# Fitting a helical binder to a sulfur carrier protein

How does a small protein cover a nonpolar patch that is bordered by charges? That was the problem posed by our target, the bacterial molybdopterin synthase sulfur carrier subunit. Its site placed prolines and valines beside glutamates, aspartates and a lysine, so oily and charged surfaces had to be met together.

The target sequence was: MGILIEIPSALKQYVNNQDEVEVDGSSVEEALDSLCTQFTELKPNLFDENGIVRNFINVYLNDDDIRYADGMNSAVKDGDSIQIVPSVAGGSVYS

The starting design, an 82-residue minibinder, was: MTLLEQALLRIDNAYNRIYPKLSTDAKKAEATKARGRLRRWMKRSYHLAFAKDDTPEKQRGFMDFFEEEFADFVRNAEALIN

This is the structural model for those sequences.
Amino acid sequence: MGILIEIPSALKQYVNNQDEVEVDGSSVEEALDSLCTQFTELKPNLFDENGIVRNFINVYLNDDDIRYADGMNSAVKDGDSIQIVPSVAGGSVYS
Amino acid sequence: MTLLEQALLRIDNAYNRIYPKLSTDAKKAEATKARGRLRRWMKRSYHLAFAKDDTPEKQRGFMDFFEEEFADFVRNAEALIN
């Protein structure tokens, strides 16, 4: 019943230590916006000041990297899962 | 053995140690789901990091991410043990 978003451990502190958060939405963008509306301290970890997803954050919809689909506009349906995958580039996963 | 193979082996070794100690099917299901989630994270992170080249800096970043996620996995799974 909804979209399941899997949260990396470094970000769990911003979502009440949940491993997964269920949200509503019809696209990846809407699902992530809903997540950040529920957990406002998470937003700067995923999005820059202009509301653009940070370039070291990768998003998978089920088995697919959304960069090879419709990106943030990728359609989602109940039962889908989104996994947030930080890029690694030496040192901290976040800047 | 690749850094990915090492990470996956460590996840499965911890899982295999903890799983038999869990008292309910619900706790077992939770641990199994967490294992799958962590394994997917490591596979995806590995492919993203090393698709073009392999550097000591990328290796350190991958292992740092793994150690953080793995420590959280073990802590949460062991907390399910009564």

All structures and outcomes here were computed rather than measured, and real binding may differ.

The binder faced the target with its second and third helices. Each trial made one substitution in the template, meaning the best design up to that point.

## Alanine 49 to isoleucine

We began on helix 2, where the binder's Ala49 only grazed target Val88. With isoleucine there, the binder was predicted to bind less readily. The variant could not be placed reliably, so crowding by the branched side chain was only a possible explanation.

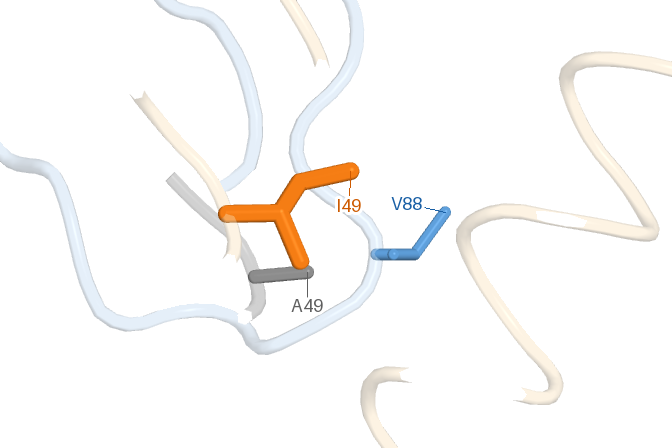
Alanine 49 to isoleucine beside target Val88, with the old side chain gray, the new one orange and the target blue. The close-ups each come from a single predicted structure, whose polar contacts are dashed; only those that persist from model to model count as bonds in the text.

## Leucine 48 to valine

Next door, the binder's Leu48 rested against target Asn58 and Val85. After the change to valine, the modelled interface was less stable. No dependable pose emerged, but valine, one carbon shorter, may have lacked the necessary reach.

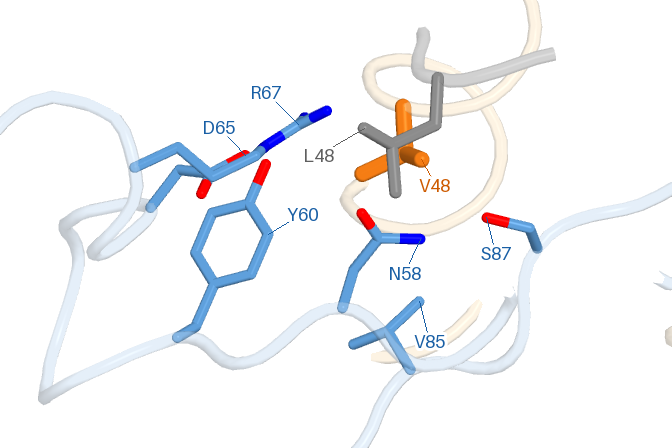
Leucine 48 to valine, with target Asn58, Tyr60 and Val85.

## Phenylalanine 62 to aspartate

On helix 3, the binder's Phe62 made only glancing contact with target Val88. The predicted effect of aspartate was strongly detrimental, and the binding geometry became uncertain. So slight a contact hardly explained the loss; perhaps the ring supported the binder's own fold.

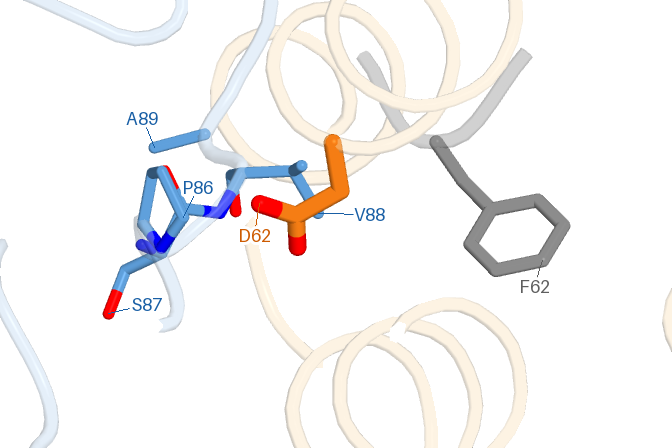
Phenylalanine 62 to aspartate, overlaid on the earlier pose near target Pro86 and Val88.

## Glutamate 69 to aspartate

The binder's Glu69, on helix 3, lay against target Pro8 and Ser9 and hydrogen-bonded to the Ser9 backbone. The aspartate variant was computed to bind far worse, with no clear placement. Since the charge was unchanged, the shorter reach was a likely cause.

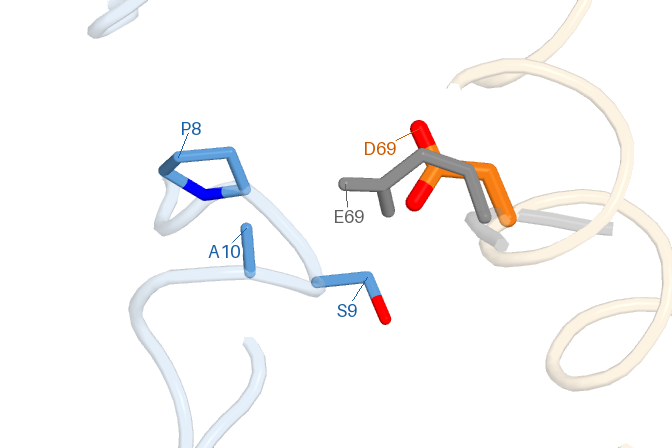
Glutamate 69 to aspartate, with target Pro8, Ser9 and Ala10.

## Glutamate 68 to arginine

The neighboring binder residue, Glu68, touched target Ala10. With arginine reversing its charge, predicted engagement improved greatly.

Arg68 still touched Ala10, while the binder's Arg44 lost its salt bridge to target Asp63 and its packing against Gln83. Those contacts did not explain the gain, though a more positive binder may have suited this acidic site. This variant became the template.

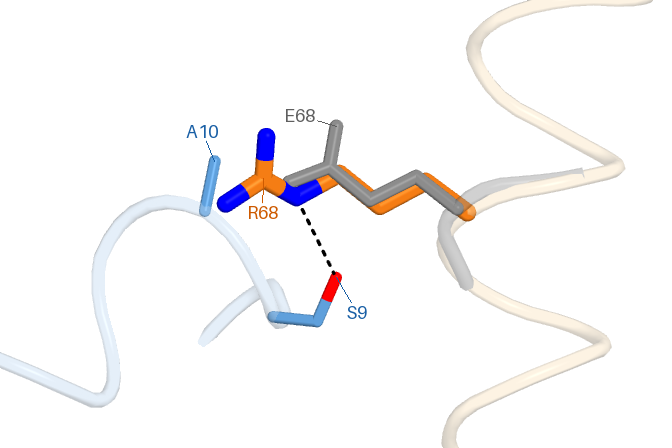
Glutamate 68 to arginine, with target Ser9 and Ala10.

## Arginine 40 to lysine

On helix 2, the binder's Arg40 formed a salt bridge with target Glu6. According to the prediction, the lysine variant bound worse than the template.

Lys40 lost that bridge and merely brushed target Gln83, although binder Arg44 regained its bridge to target Asp63. Arginine's broad guanidinium group probably engaged Glu6 in a way that lysine's amine could not.

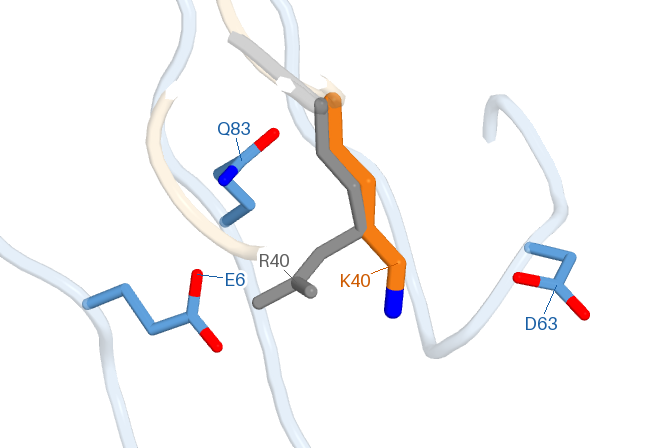
Arginine 40 to lysine, with target Glu6, Asp63 and Gln83.

## Alanine 49 to glycine

We returned to the binder's Ala49, at the fringe of target Val88. With glycine, the binder was expected to bind much less readily.

The faint contact persisted. Elsewhere, binder Arg37 lost a backbone hydrogen bond to target Gln83, and binder Arg44 again bridged to target Asp63. Glycine may have loosened helix 2. With isoleucine also unfavorable, the position seemed to need a small, helix-forming residue.

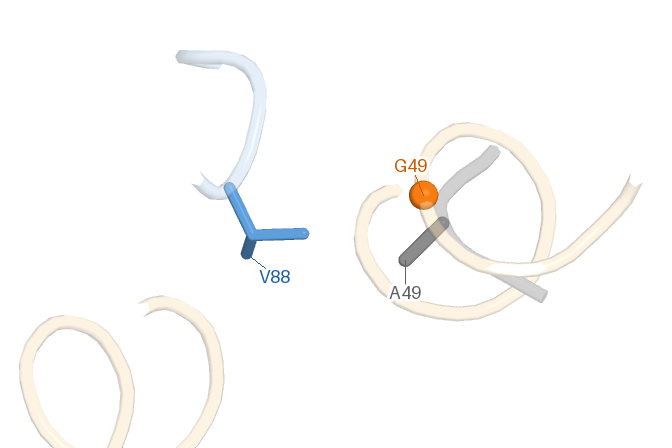
Alanine 49 to glycine, with target Val88.

## Glutamate 69 to histidine

In this template, the binder's Glu69 touched target Pro8 and hydrogen-bonded to both the backbone and side chain of Ser9. With histidine, the modelled interface was far less stable.

His69 kept the packing and the backbone bond but lost the side-chain bond. Binder Asp72 traded packing against Ser9 for a hydrogen bond, while binder Phe65 and Arg68 lost contact with target Pro86 and Ala10, respectively. The ring may have unsettled the seating of helix 3.

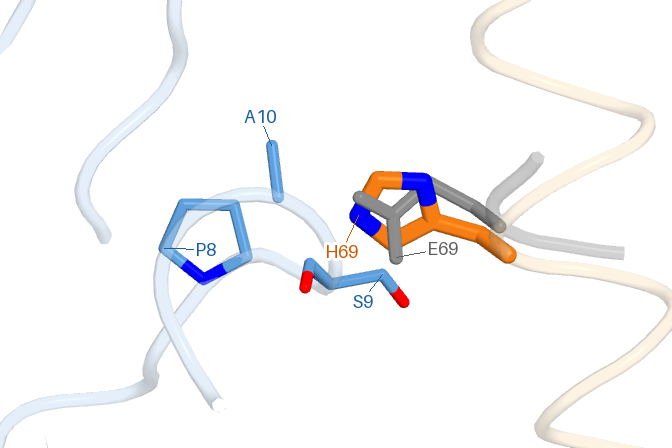
Glutamate 69 to histidine, with target Pro8, Ser9 and Ala10.

## Tryptophan 41 to histidine

The binder's Trp41, on helix 2, spread across target Glu6, Ile7, Pro8, Gln83 and Val85 and hydrogen-bonded to the Ile84 backbone. Histidine's computed effect on binding was severely detrimental. No trustworthy pose remained to inspect, but a polar imidazole plausibly made a poor partner for this largely nonpolar patch.

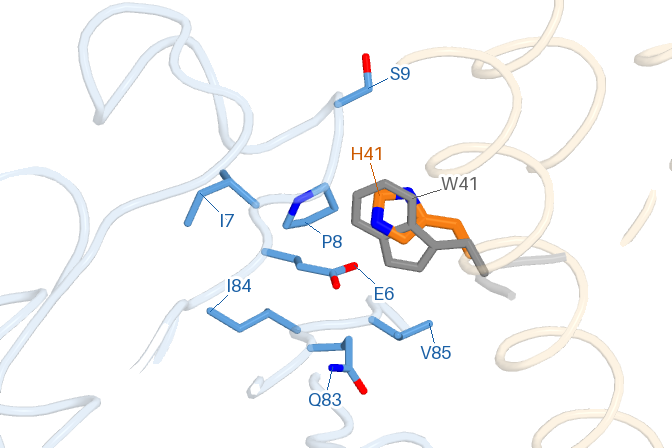
Tryptophan 41 to histidine, with target Pro8, Gln83, Ile84 and Val85.

## Phenylalanine 65 to tyrosine

The binder's Phe65, on helix 3, nestled against target Pro86 and Val88. The tyrosine variant was predicted to bind far worse, and its position on the target was unresolved. The added hydroxyl may have found neither room nor a hydrogen-bonding partner among those nonpolar side chains.

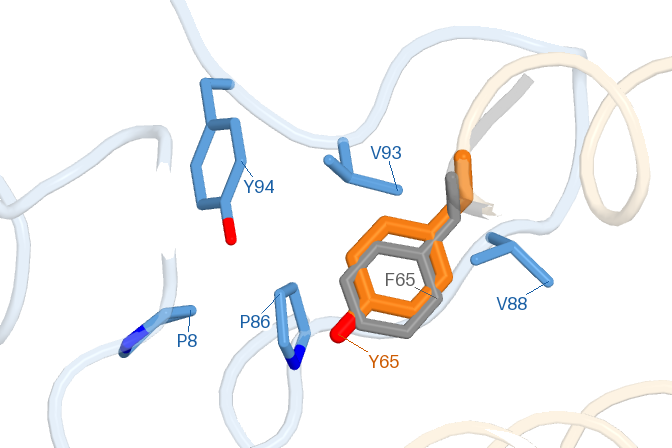
Phenylalanine 65 to tyrosine, with target Pro86, Val88 and Val93.

## Glutamate 69 to valine

Valine then replaced the binder's Glu69, the hydrogen-bonding partner of target Ser9. Predicted engagement fell sharply, leaving no reliable arrangement. Valine's side chain cannot form hydrogen bonds, and together with aspartate and histidine, it suggested that glutamate's length and carboxylate both mattered.

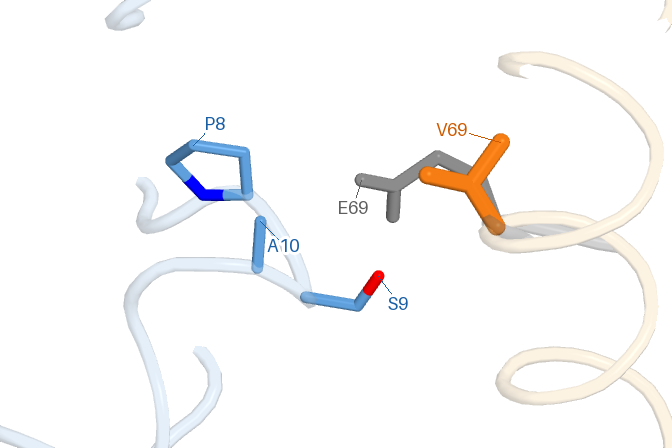
Glutamate 69 to valine, overlaid on the earlier pose near target Pro8, Ser9 and Ala10.

## Arginine 37 to valine

The binder's Arg37, on helix 2, lay against target Glu6 and Asp19 and formed salt bridges with Asp19 and Glu20. In the prediction, the valine variant bound worse than the template.

Val37 kept the Glu6 contact and the backbone hydrogen bond to target Gln83, and binder Arg68 picked up target Ser9. The salt bridges were gone, however, which probably accounted for the decline.

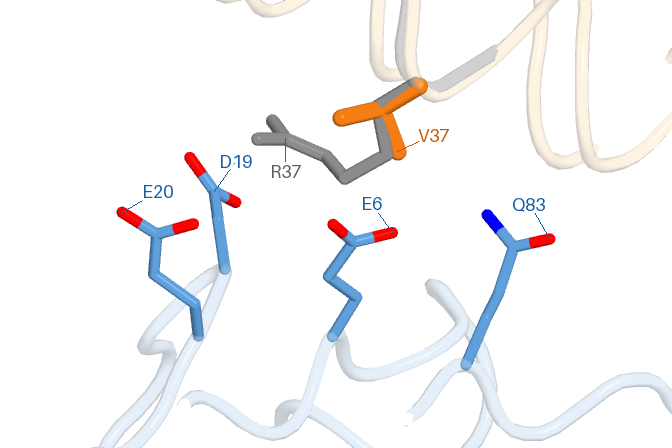
Arginine 37 to valine, with target Glu6, Asp19, Glu20 and Gln83.

## Asparagine 76 to arginine

Farther along helix 3, the binder's Asn76 scarcely reached target Lys12 and Asp19. With arginine, the binder was predicted to bind more readily.

Arg76 packed against target Asp19, formed a salt bridge with it and hydrogen-bonded to the Asn17 backbone. These gains apparently outweighed the nearby positive charge of Lys12. Binder Arg37 and Arg68 also gained packing against target Glu20 and Ser9, respectively, while binder Glu69 lost its bond to the Ser9 side chain. Arg76 joined Arg68 in the template.

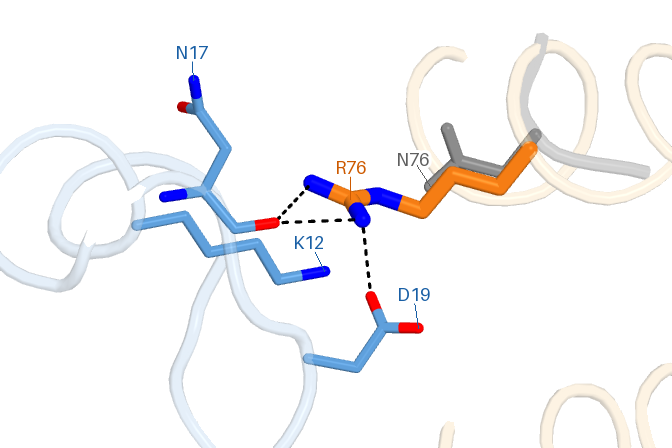
Asparagine 76 to arginine, with target Lys12, Asn17 and Asp19.

## Tryptophan 41 to leucine

The binder's Trp41 still covered the patch around target Pro8 and Val85 and bonded to the Ile84 backbone. After the change to leucine, the modelled interface was far more stable.

Leu41 touched only target Gln83 and Val85 and made no hydrogen bond. The packing just gained by binder Arg37 and Arg68 disappeared too, so contacts alone could not explain the result. Perhaps a compact side chain let the helix settle with less strain, provided that it was nonpolar, as histidine was not. Leu41 was carried forward.

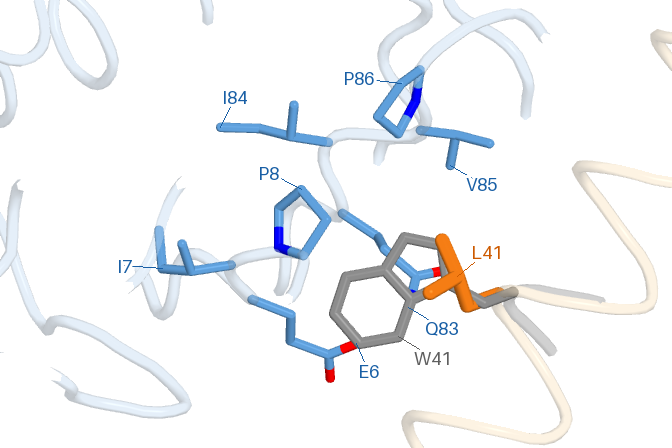
Tryptophan 41 to leucine, with target Pro8, Gln83, Ile84 and Val85.

## Serine 45 to tryptophan

One turn along helix 2, the binder's Ser45 lightly touched target Val85 and Val88. The expected effect of tryptophan on binding was detrimental.

Trp45 pressed against both valines and hydrogen-bonded to the target's Pro86 backbone, but binder Phe65 lost its contacts with target Val88 and Val93. The new ring seemed to gain its place at the expense of a more useful one.

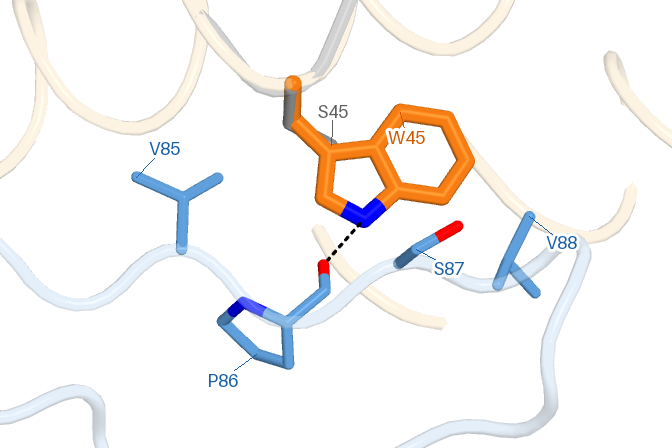
Serine 45 to tryptophan, with target Val85, Pro86 and Val88.

## Arginine 60 to serine

The binder's Arg60, on helix 3, just skimmed target Gly91. The serine variant was computed to bind about as well as the template. Ser60 made no lasting contact with the target, suggesting that this position contributed little. The template kept its arginine.

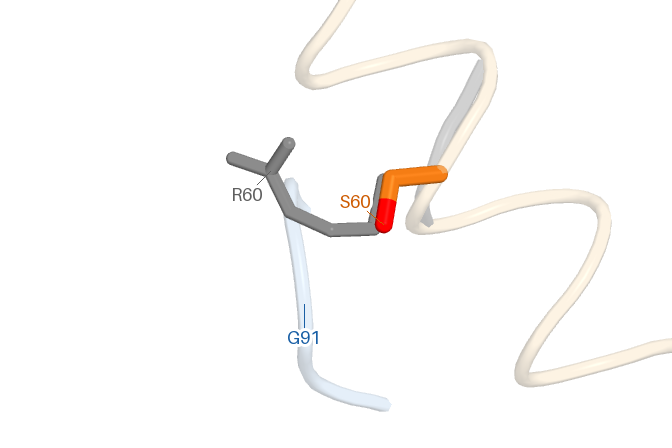
Arginine 60 to serine, with target Gly91.

## Glycine 61 to alanine

Beside it, the binder's Gly61 sat at the edge of target Val88, Gly91 and Ser92. With alanine, predicted engagement was comparable to the template's.

The new methyl group met target Val88 and Ala89, while binder Phe65 lost target Val93. Gain and loss may have cancelled, and the substitution was not kept.

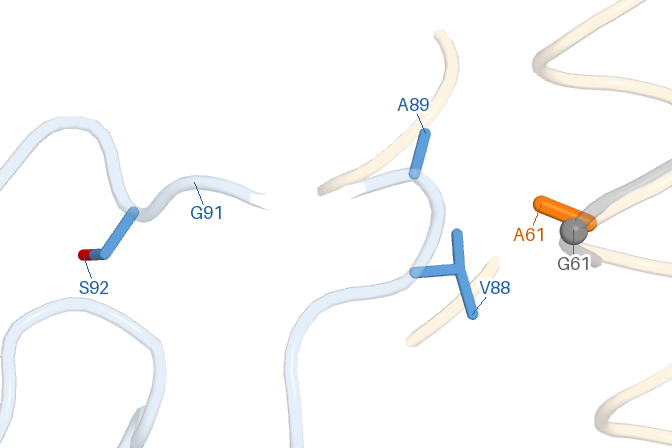
Glycine 61 to alanine, with target Val88, Ala89, Gly91 and Ser92.

## Arginine 37 to tyrosine

The binder's Arg37 still paired with target Asp19 and Glu20. According to the prediction, the tyrosine variant bound far worse than the template.

Tyr37 lay against target Glu6 and Glu20 and hydrogen-bonded to Glu20, but lost the salt bridges and the backbone bond to Gln83. Binder Glu30 no longer sat near the like charge of target Asp19, which evidently did not compensate. As with valine, a neutral residue seemed ill matched to this acidic patch.

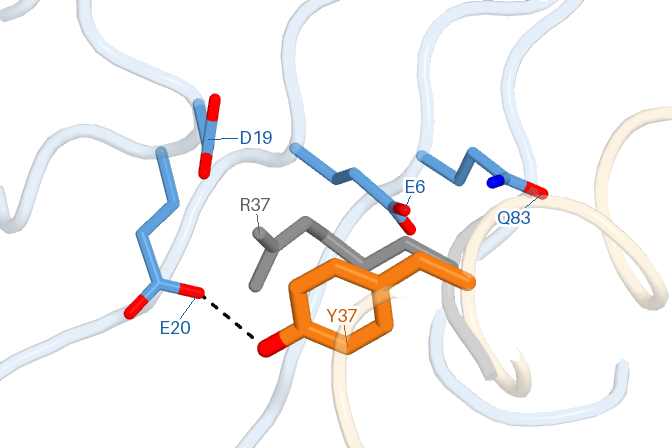
Arginine 37 to tyrosine, with target Glu6, Asp19, Glu20 and Gln83.

## The resulting design and what the target favored

The best design carried three substitutions: glutamate 68 to arginine, asparagine 76 to arginine and tryptophan 41 to leucine. It was predicted to bind far better than the starting design, with a confidently modelled interface.

Its sequence was: MTLLEQALLRIDNAYNRIYPKLSTDAKKAEATKARGRLRRLMKRSYHLAFAKDDTPEKQRGFMDFFEREFADFVRRAEALIN

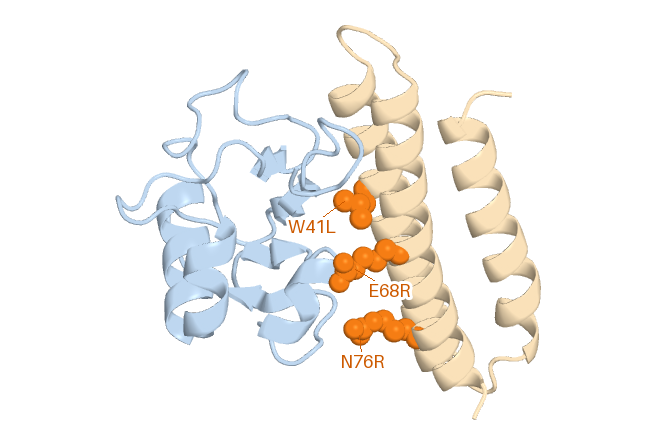
The whole complex, with the target pale blue, the binder pale orange and the substituted Leu41, Arg68 and Arg76 as orange spheres.

At the center, the predictions favored nonpolar side chains of the appropriate size. The binder's Leu41 and Leu48 covered target Val85, and its Phe65 covered target Pro86, Val88 and Val93. Fit seemed to matter more than extent of contact, since tryptophan lost out to smaller residues at both 41 and 45.

Around that center, they favored long, positive side chains facing the target's acids: binder Arg37 with Asp19 and Glu20, Arg40 with Glu6, and Arg76 with Asp19. Arginine was also preferred to glutamate at 68, without any salt bridge to explain it. The exception was binder position 69, where glutamate, reaching the target's Ser9 backbone, outperformed every replacement tried. The binder's Lys33, Arg44 and Asp72 made polar contacts too, but were never varied.

Binder positions 60 and 61 tolerated the changes tried. Elsewhere on the binder, the predictions argued against adding polarity at 41, 62 or 65, shortening 48 or 69, removing the arginines at 37 and 40, and exchanging Ala49 for a bulkier or more flexible residue.